A phenylalanine in a surface loop, with a glutamine and a leucine from another loop nearby, marks the site this antibody Fv addresses on the high-potential iron-sulfur protein of Chromatiaceae. The structures and outcomes here are all computed, and no binding experiment backs them.

Target: VPANAVTESDPAAVALKYHRDAASSERVAAARPGLPPEEQHCENCQFMNPDSAAADWKGCQLFPGKLINLSGWCASWTLRAG

Starting design: VH: EVQLVQSGAEVKKPGASVKVSCKASGYTFTDNLMYWVRQAPGQGLEWIGEILPRFELKNFNEKFKSRATLTVDTSTSTAYLELSSLRSEDTAVYYCARDYESGYWGQGTLVTVSS VL: DIQMTQSPSSLSASVGDRVTITCKASQNVWSDLAWFQQKPGKAPKGLIRSASKLQSGVPSRFSGSGSGTDFTLTISSLQPEDFATYYCQQYWSVPYTFGQGTKVEIK

Predicted starting complex, target first:
Amino acid sequence: VPANAVTESDPAAVALKYHRDAASSERVAAARPGLPPEEQHCENCQFMNPDSAAADWKGCQLFPGKLINLSGWCASWTLRAG
Amino acid sequence: EVQLVQSGAEVKKPGASVKVSCKASGYTFTDNLMYWVRQAPGQGLEWIGEILPRFELKNFNEKFKSRATLTVDTSTSTAYLELSSLRSEDTAVYYCARDYESGYWGQGTLVTVSS
Amino acid sequence: DIQMTQSPSSLSASVGDRVTITCKASQNVWSDLAWFQQKPGKAPKGLIRSASKLQSGVPSRFSGSGSGTDFTLTISSLQPEDFATYYCQQYWSVPYTFGQGTKVEIK
């Protein structure tokens, strides 16, 4: 885990309900459109910056200067176009 | 089509406040970051801050944090920047822009602060 | 704050020339870098995102390269409509700072 990974207790992470392994109940409750809840991850989110950092750890526009895990999810998940 | 339409030019005296609006259309307003940038005459671009409307999650350039207020009205898909305690150095064109990957900007709002 | 330094501050070139503008970040910004074009009296227009990804509708003569701290915008064959000021911006860490700009003048 990178030293600058988002911690799940970070106020922004709490507000956005970010988890590296988010529960299916949270994904369903958020009702984000575009993919079934179980298929929604940072890897296919529009806020993920795909060319930053290492393999499974990428930048995210909602967590400036920090890294999210590609298997993660948050309540602002938004399907990445194309 | 994505559009960001800003309020008209303002003339203010030092010490006053100004509130610039940015009305968005053509996309899901609540799910996209909105940020604000200013440009003094003949100068470069300066980032002011950003807001995610759905959660009102905000980040500011520390330079402006004590004087800048970012708000949204989701019912009208409109973002607002309010800058208080204006100084002549705040004379600039103020822009709203949608997220850092798409490149959509408002047309700009000239704010002139003169004594 | 991450400082973004562009070089050169201005340049003059002829139609058809290859133009190269550089942008240096004071800290690693990975590939979280955008390039913008601004013509007098207009809002900036996005050209490049993620250091090298061309925005939709931008002519293929524009390209971006680099990662980390050293970035380049290249115009492979300068056209008359490319007269403008060009800015880089990092969006890795707040405040999301811009370079000071590079004014490109067509001779």

Numbering runs sequentially along each chain. Antibody residues carry VH or VL, and unprefixed residues belong to the target. Each mutant is made from, and compared with, the best design so far, called the reference.

Does changing VH asparagine 59 to arginine make a weaker binder? The asparagine, in CDR-H2, only grazes Pro64. Not weaker, the prediction says, just equivalent. The arginine packs on Pro64 and hydrogen-bonds to the Leu62 backbone, but extra contacts need not pay, perhaps because pinning down a flexible side chain has a cost. The reference stays.

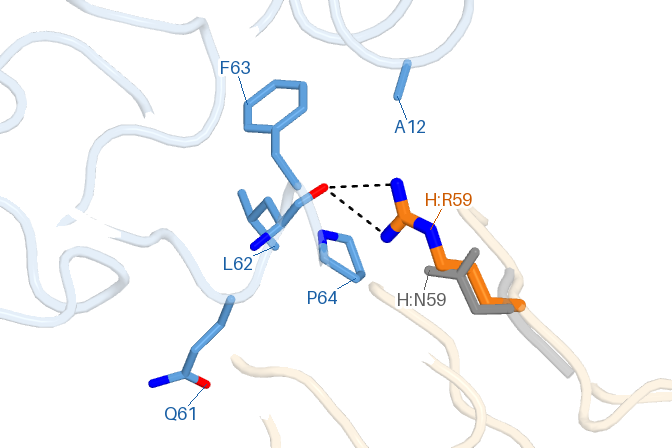
VH asparagine 59 to arginine near Leu62 and Pro64, with the old side chain gray, the new one orange and target residues blue. The close-ups each come from a single predicted structure, whose polar contacts are dashed; the description keeps to bonds found in a majority of the models.

Does VL tryptophan 92 to tyrosine give the target a stronger partner? This CDR-L3 tryptophan lies against Gly65, Lys66 and Leu67, and its backbone hydrogen-bonds to that of Gly65. No, a far weaker one is predicted, and the mutation is dropped. No reliable pose emerges, which suggests that in this design the larger ring helps seat the loop.

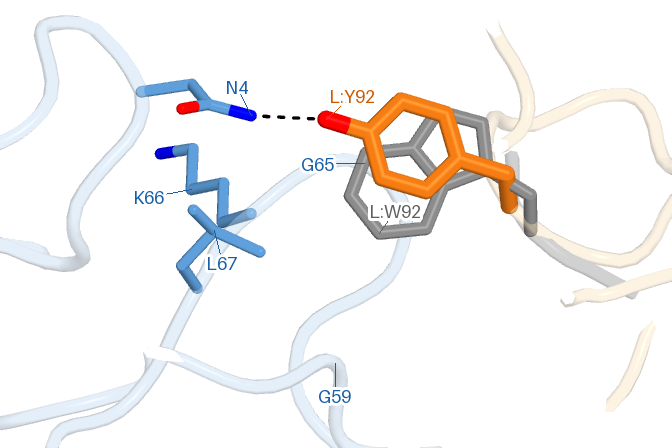
VL tryptophan 92 to tyrosine beside Gly65, Lys66 and Leu67.

Would VH aspartate 31 to glycine, VH leucine 52 to methionine and VL tyrosine 91 to phenylalanine together mature affinity? The aspartate forms a salt bridge with Arg32, the leucine rests on Leu62, and the tyrosine brushes Asn49. No, predicted affinity erodes sharply, and all three are discarded. The complex cannot be placed with confidence. Glycine cannot keep the salt bridge, but the blame may lie with any of the three.

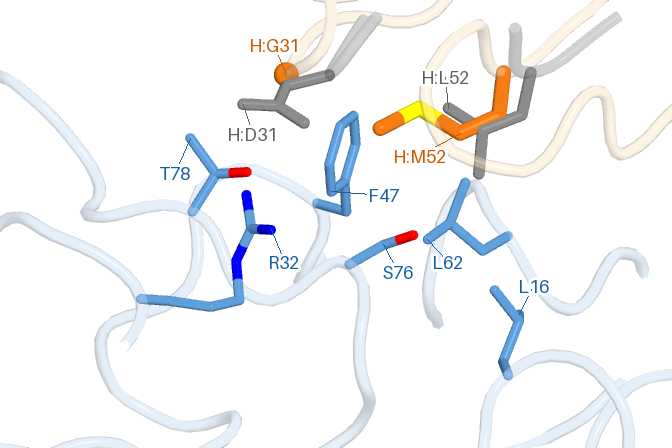
VH leucine 52 to methionine and VH aspartate 31 to glycine, with Arg32, Phe47 and Leu62.

Is binding weakened by VH leucine 57 to arginine with VL aspartate 32 to serine? The leucine covers the helical residues Ala12 and Leu16, while the aspartate packs on Asn49 and hydrogen-bonds to it. Yes, the computed binding is much weaker, so neither is kept. There is no trustworthy pose to inspect. A charge against a nonpolar helix and a shorter reach toward Asn49 are both plausible causes.

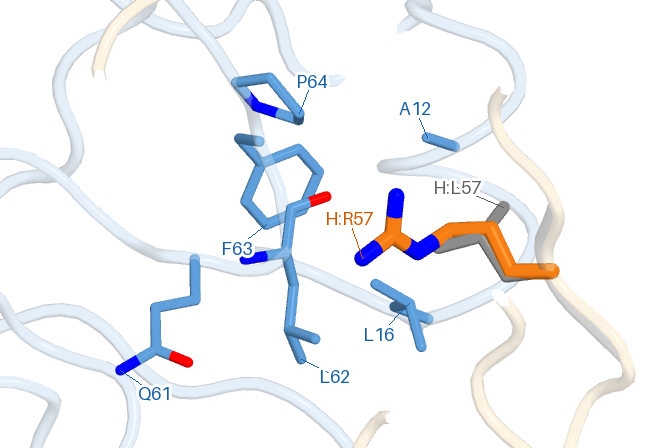
VH leucine 57 to arginine, laid onto the earlier design's pose near Ala12 and Leu16.

Does the target gain a stronger partner from VH aspartate 99 to glycine? This CDR-H3 aspartate makes only glancing contact with Gln61. Yes, a stronger partner is predicted, and the mutant becomes the reference. Glycine makes no lasting contact with the target, so the gain may come from removing a poorly paired charge or letting the loop relax.

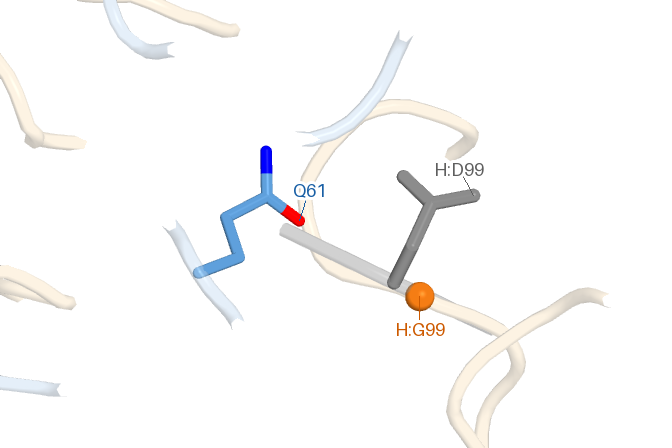
VH aspartate 99 to glycine near Gln61.

Would VH glutamate 101 to lysine count as affinity maturation? The glutamate, also in CDR-H3, hydrogen-bonds to Gln61. No, modelled affinity stays flat, and the glutamate remains. The lysine gives up that bond and just reaches Gln46. Meanwhile VL Trp30 gains packing on Asp51, and VL Asp32 comes near the same negative charge, so gains and losses may cancel.

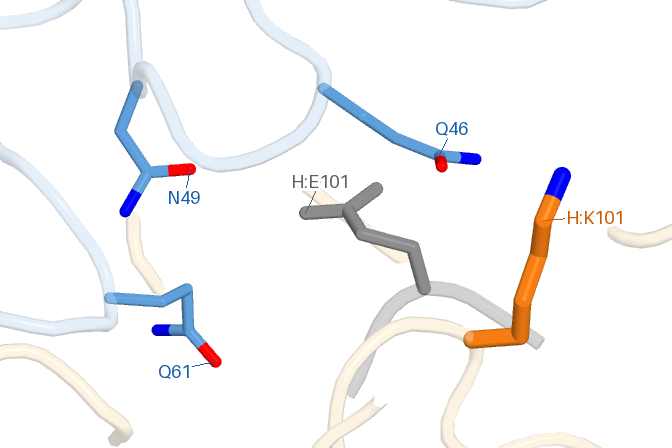
VH glutamate 101 to lysine among Gln46, Asn49 and Gln61.

Does VH leucine 52 to phenylalanine weaken the binder? The leucine sits in CDR-H2 against Leu62. Yes, it is predicted to be far weaker, and the leucine stays. The ring touches Phe47, Leu62 and Ser76, but VH Leu33 loses Phe47 and VH Phe55 loses Ser76. The added bulk apparently displaces neighbors that already fit.

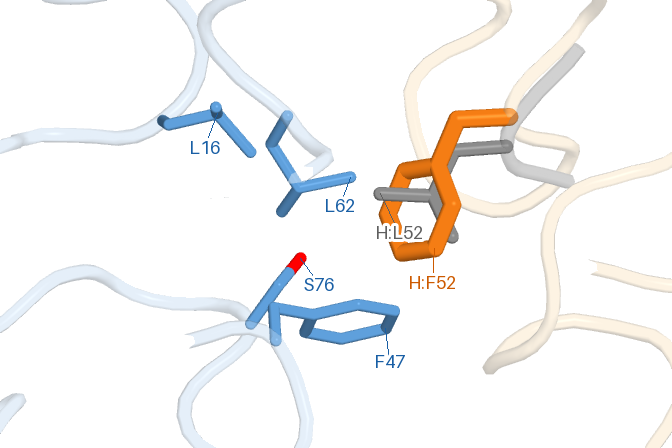
VH leucine 52 to phenylalanine among Phe47, Leu62 and Ser76.

Do VH asparagine 32 to aspartate and VL aspartate 32 to isoleucine make a stronger partner? In the reference, the CDR-H1 asparagine skims Gln46, and the CDR-L1 aspartate packs and hydrogen-bonds with Asn49. Yes, the pair is computed to bind more strongly, and both enter the reference. VH Asp32 lightly touches Gln46 and Phe47, while VL Ile32 packs on Asn49 and Ser52. Removing an acid near Asp51 could help, though the two contributions cannot be separated.

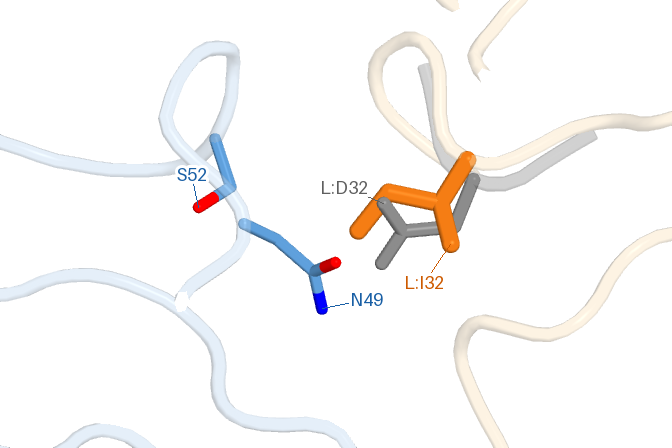
VL aspartate 32 to isoleucine beside Asn49 and Ser52.

Is affinity matured by VH leucine 57 to alanine with VH tyrosine 100 to leucine? The leucine lies on Ala12 and Leu16, and the tyrosine now only brushes Gln61. No, it erodes in the prediction, and both are set aside. VH Leu100 still brushes Gln61, but VH Ala57 falls short of the helix and VH Phe55 loses Ser76. Lost nonpolar cover is a likely, though not isolated, cause.

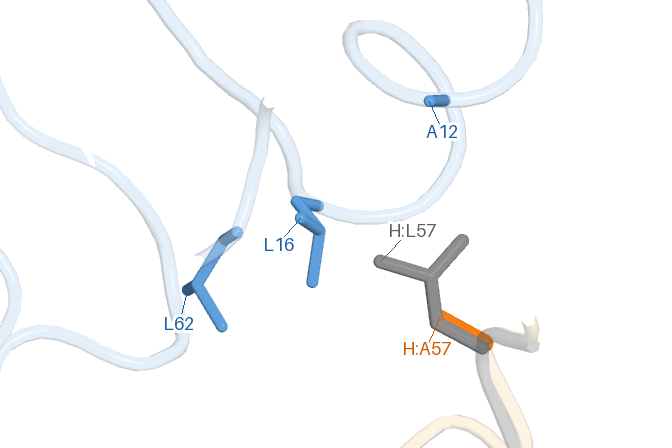
VH leucine 57 to alanine near Ala12, Leu16 and Leu62.

Would VL serine 93 to threonine leave a weaker binder? The serine, in CDR-L3, has only a faint contact with Gly65. Not weaker, simply equivalent in the model, so the serine stays. Threonine grazes Pro64 as well as Gly65, and its extra methyl probably buries too little to matter.

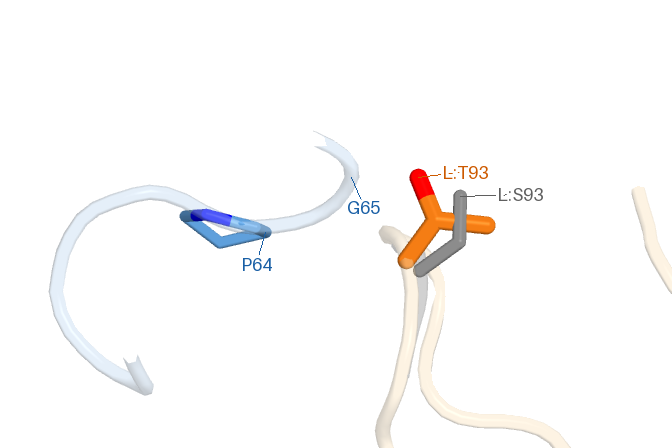
VL serine 93 to threonine near Pro64 and Gly65.

Does the target get a stronger partner from VL tryptophan 92 to tyrosine with VL valine 94 to leucine? The tryptophan packs on Gly65 and Leu67 and keeps its backbone bond to Gly65, while the valine rests on Pro64. No, a weaker one is expected, and the reference holds. VL Leu94 retains Pro64, but VL Tyr92 finds no stable contact and VH Leu57 slips off Ala12. The tyrosine may have nothing here to replace the tryptophan's hold.

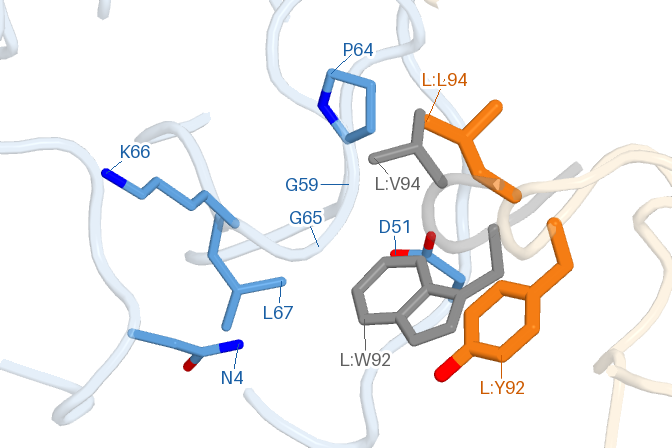
VL tryptophan 92 to tyrosine and VL valine 94 to leucine along Pro64, Gly65 and Leu67.

Would VH glutamate 101 to lysine, VL tryptophan 30 to phenylalanine and VL isoleucine 32 to aspartate be an affinity-maturing set? The glutamate now just touches Gln61, the tryptophan lies on Ser52 and Ala53, and the isoleucine on Asn49 and Ser52. Yes, predicted affinity matures, and all three carry forward. VH Lys101 hydrogen-bonds to Asn49 and to the backbone of Gln46 and Met48. VL Phe30 packs on Asp51 and Ser52, and VL Asp32 on Asn49, despite the like charge of Asp51 nearby. An amine suits backbone carbonyls, but this lysine made no difference alone earlier, so any benefit seems to depend on its surroundings.

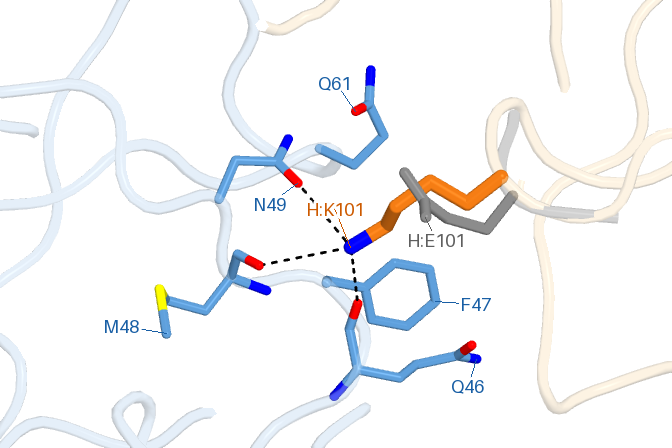
VH glutamate 101 to lysine beside Gln46, Met48 and Asn49.

Is the binder weaker after VH phenylalanine 55 to arginine? This CDR-H2 ring spans Leu16, Ala75 and Ser76. Yes, much weaker by prediction, and the ring is retained. Arginine keeps only Leu16, and new packing of VH Leu57 on Leu62 does not compensate. This largely nonpolar patch probably suits a flat ring better than a charge.

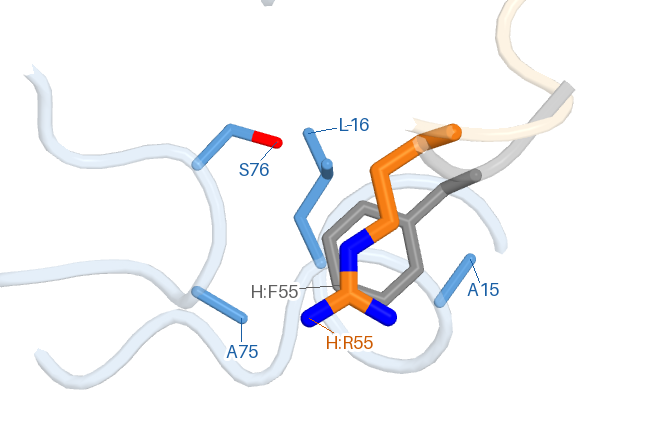
VH phenylalanine 55 to arginine among Leu16, Ala75 and Ser76.

Do VL phenylalanine 30 to tryptophan and VL tryptophan 92 to tyrosine offer a stronger partner? The phenylalanine packs on Asp51 and Ser52. The tryptophan touches Asp51, Gly65 and Leu67, with its backbone bond to Gly65. Yes, a stronger one is predicted, and this becomes the reference. VL Trp30 covers the same pair, VL Tyr92 keeps only Asp51, VH Phe55 loses Ser76, and VL Tyr96 loses Pro64. These contacts do not explain the gain. Both earlier designs with this tyrosine also had VL Trp30, so the different outcome probably reflects other changes in the background.

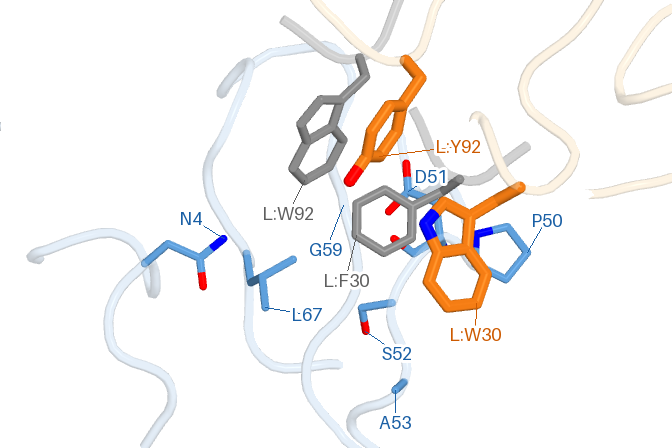
VL tryptophan 92 to tyrosine and VL phenylalanine 30 to tryptophan near Asp51, Ser52 and Leu67.

Would VH aspartate 32 to alanine mature affinity? The aspartate only skims Gln46 and Phe47. No, computed affinity erodes severely, and the aspartate stays. Alanine still grazes Phe47, and VL Tyr92 gains packing and a backbone bond at Gly65, but the VL Tyr91 backbone loses its hydrogen bond to Gln61. Such distant shifts suggest that the aspartate helps set how the whole Fv sits.

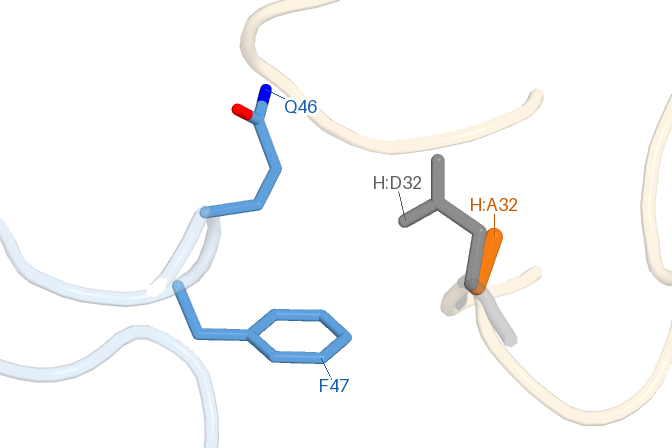
VH aspartate 32 to alanine beside Gln46 and Phe47.

The best design overall is therefore the standing reference, predicted to bind far better than the start and with a confidently modelled interface. It differs by VH asparagine 32 to aspartate, VH aspartate 99 to glycine, VH glutamate 101 to lysine and VL tryptophan 92 to tyrosine.

Final design: VH: EVQLVQSGAEVKKPGASVKVSCKASGYTFTDDLMYWVRQAPGQGLEWIGEILPRFELKNFNEKFKSRATLTVDTSTSTAYLELSSLRSEDTAVYYCARGYKSGYWGQGTLVTVSS VL: DIQMTQSPSSLSASVGDRVTITCKASQNVWSDLAWFQQKPGKAPKGLIRSASKLQSGVPSRFSGSGSGTDFTLTISSLQPEDFATYYCQQYYSVPYTFGQGTKVEIK

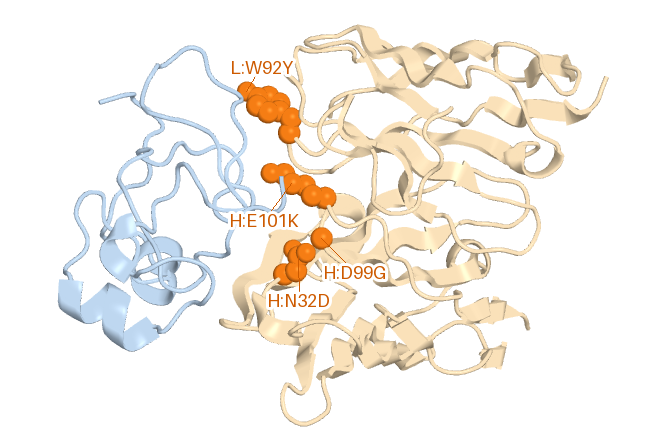
The final complex, with the target pale blue, the binder pale orange and side chains that differ from the start as orange spheres.

For this target, the predictions favor a snug nonpolar core: VH Leu33 and VH Leu52 against the surface formed by Phe47, Gln61 and Leu62, with VH Phe55 and VH Leu57 over Leu16. Around it, they favor an acid at VH 31 facing Arg32, aspartate at VH 32, glycine at VH 99 and, in this setting, lysine at VH 101 bonding to the loop from Gln46 to Asn49. VL Trp30 and VL Tyr92 lay rings against Asp51, VL Val94 covers Pro64, and VL Tyr91 and VL Tyr96 hydrogen-bond to Gln61.

The predictions disfavor a bulky ring at VH 52, arginine at VH 55 and alanine at VH 32. Shrinking or charging VH 57 also looks risky, though both were tried only alongside other mutations. Extra contacts from VH 59 or VL 93 bring no predicted gain, and the choice of ring at VL 92 needs judging afresh in each background.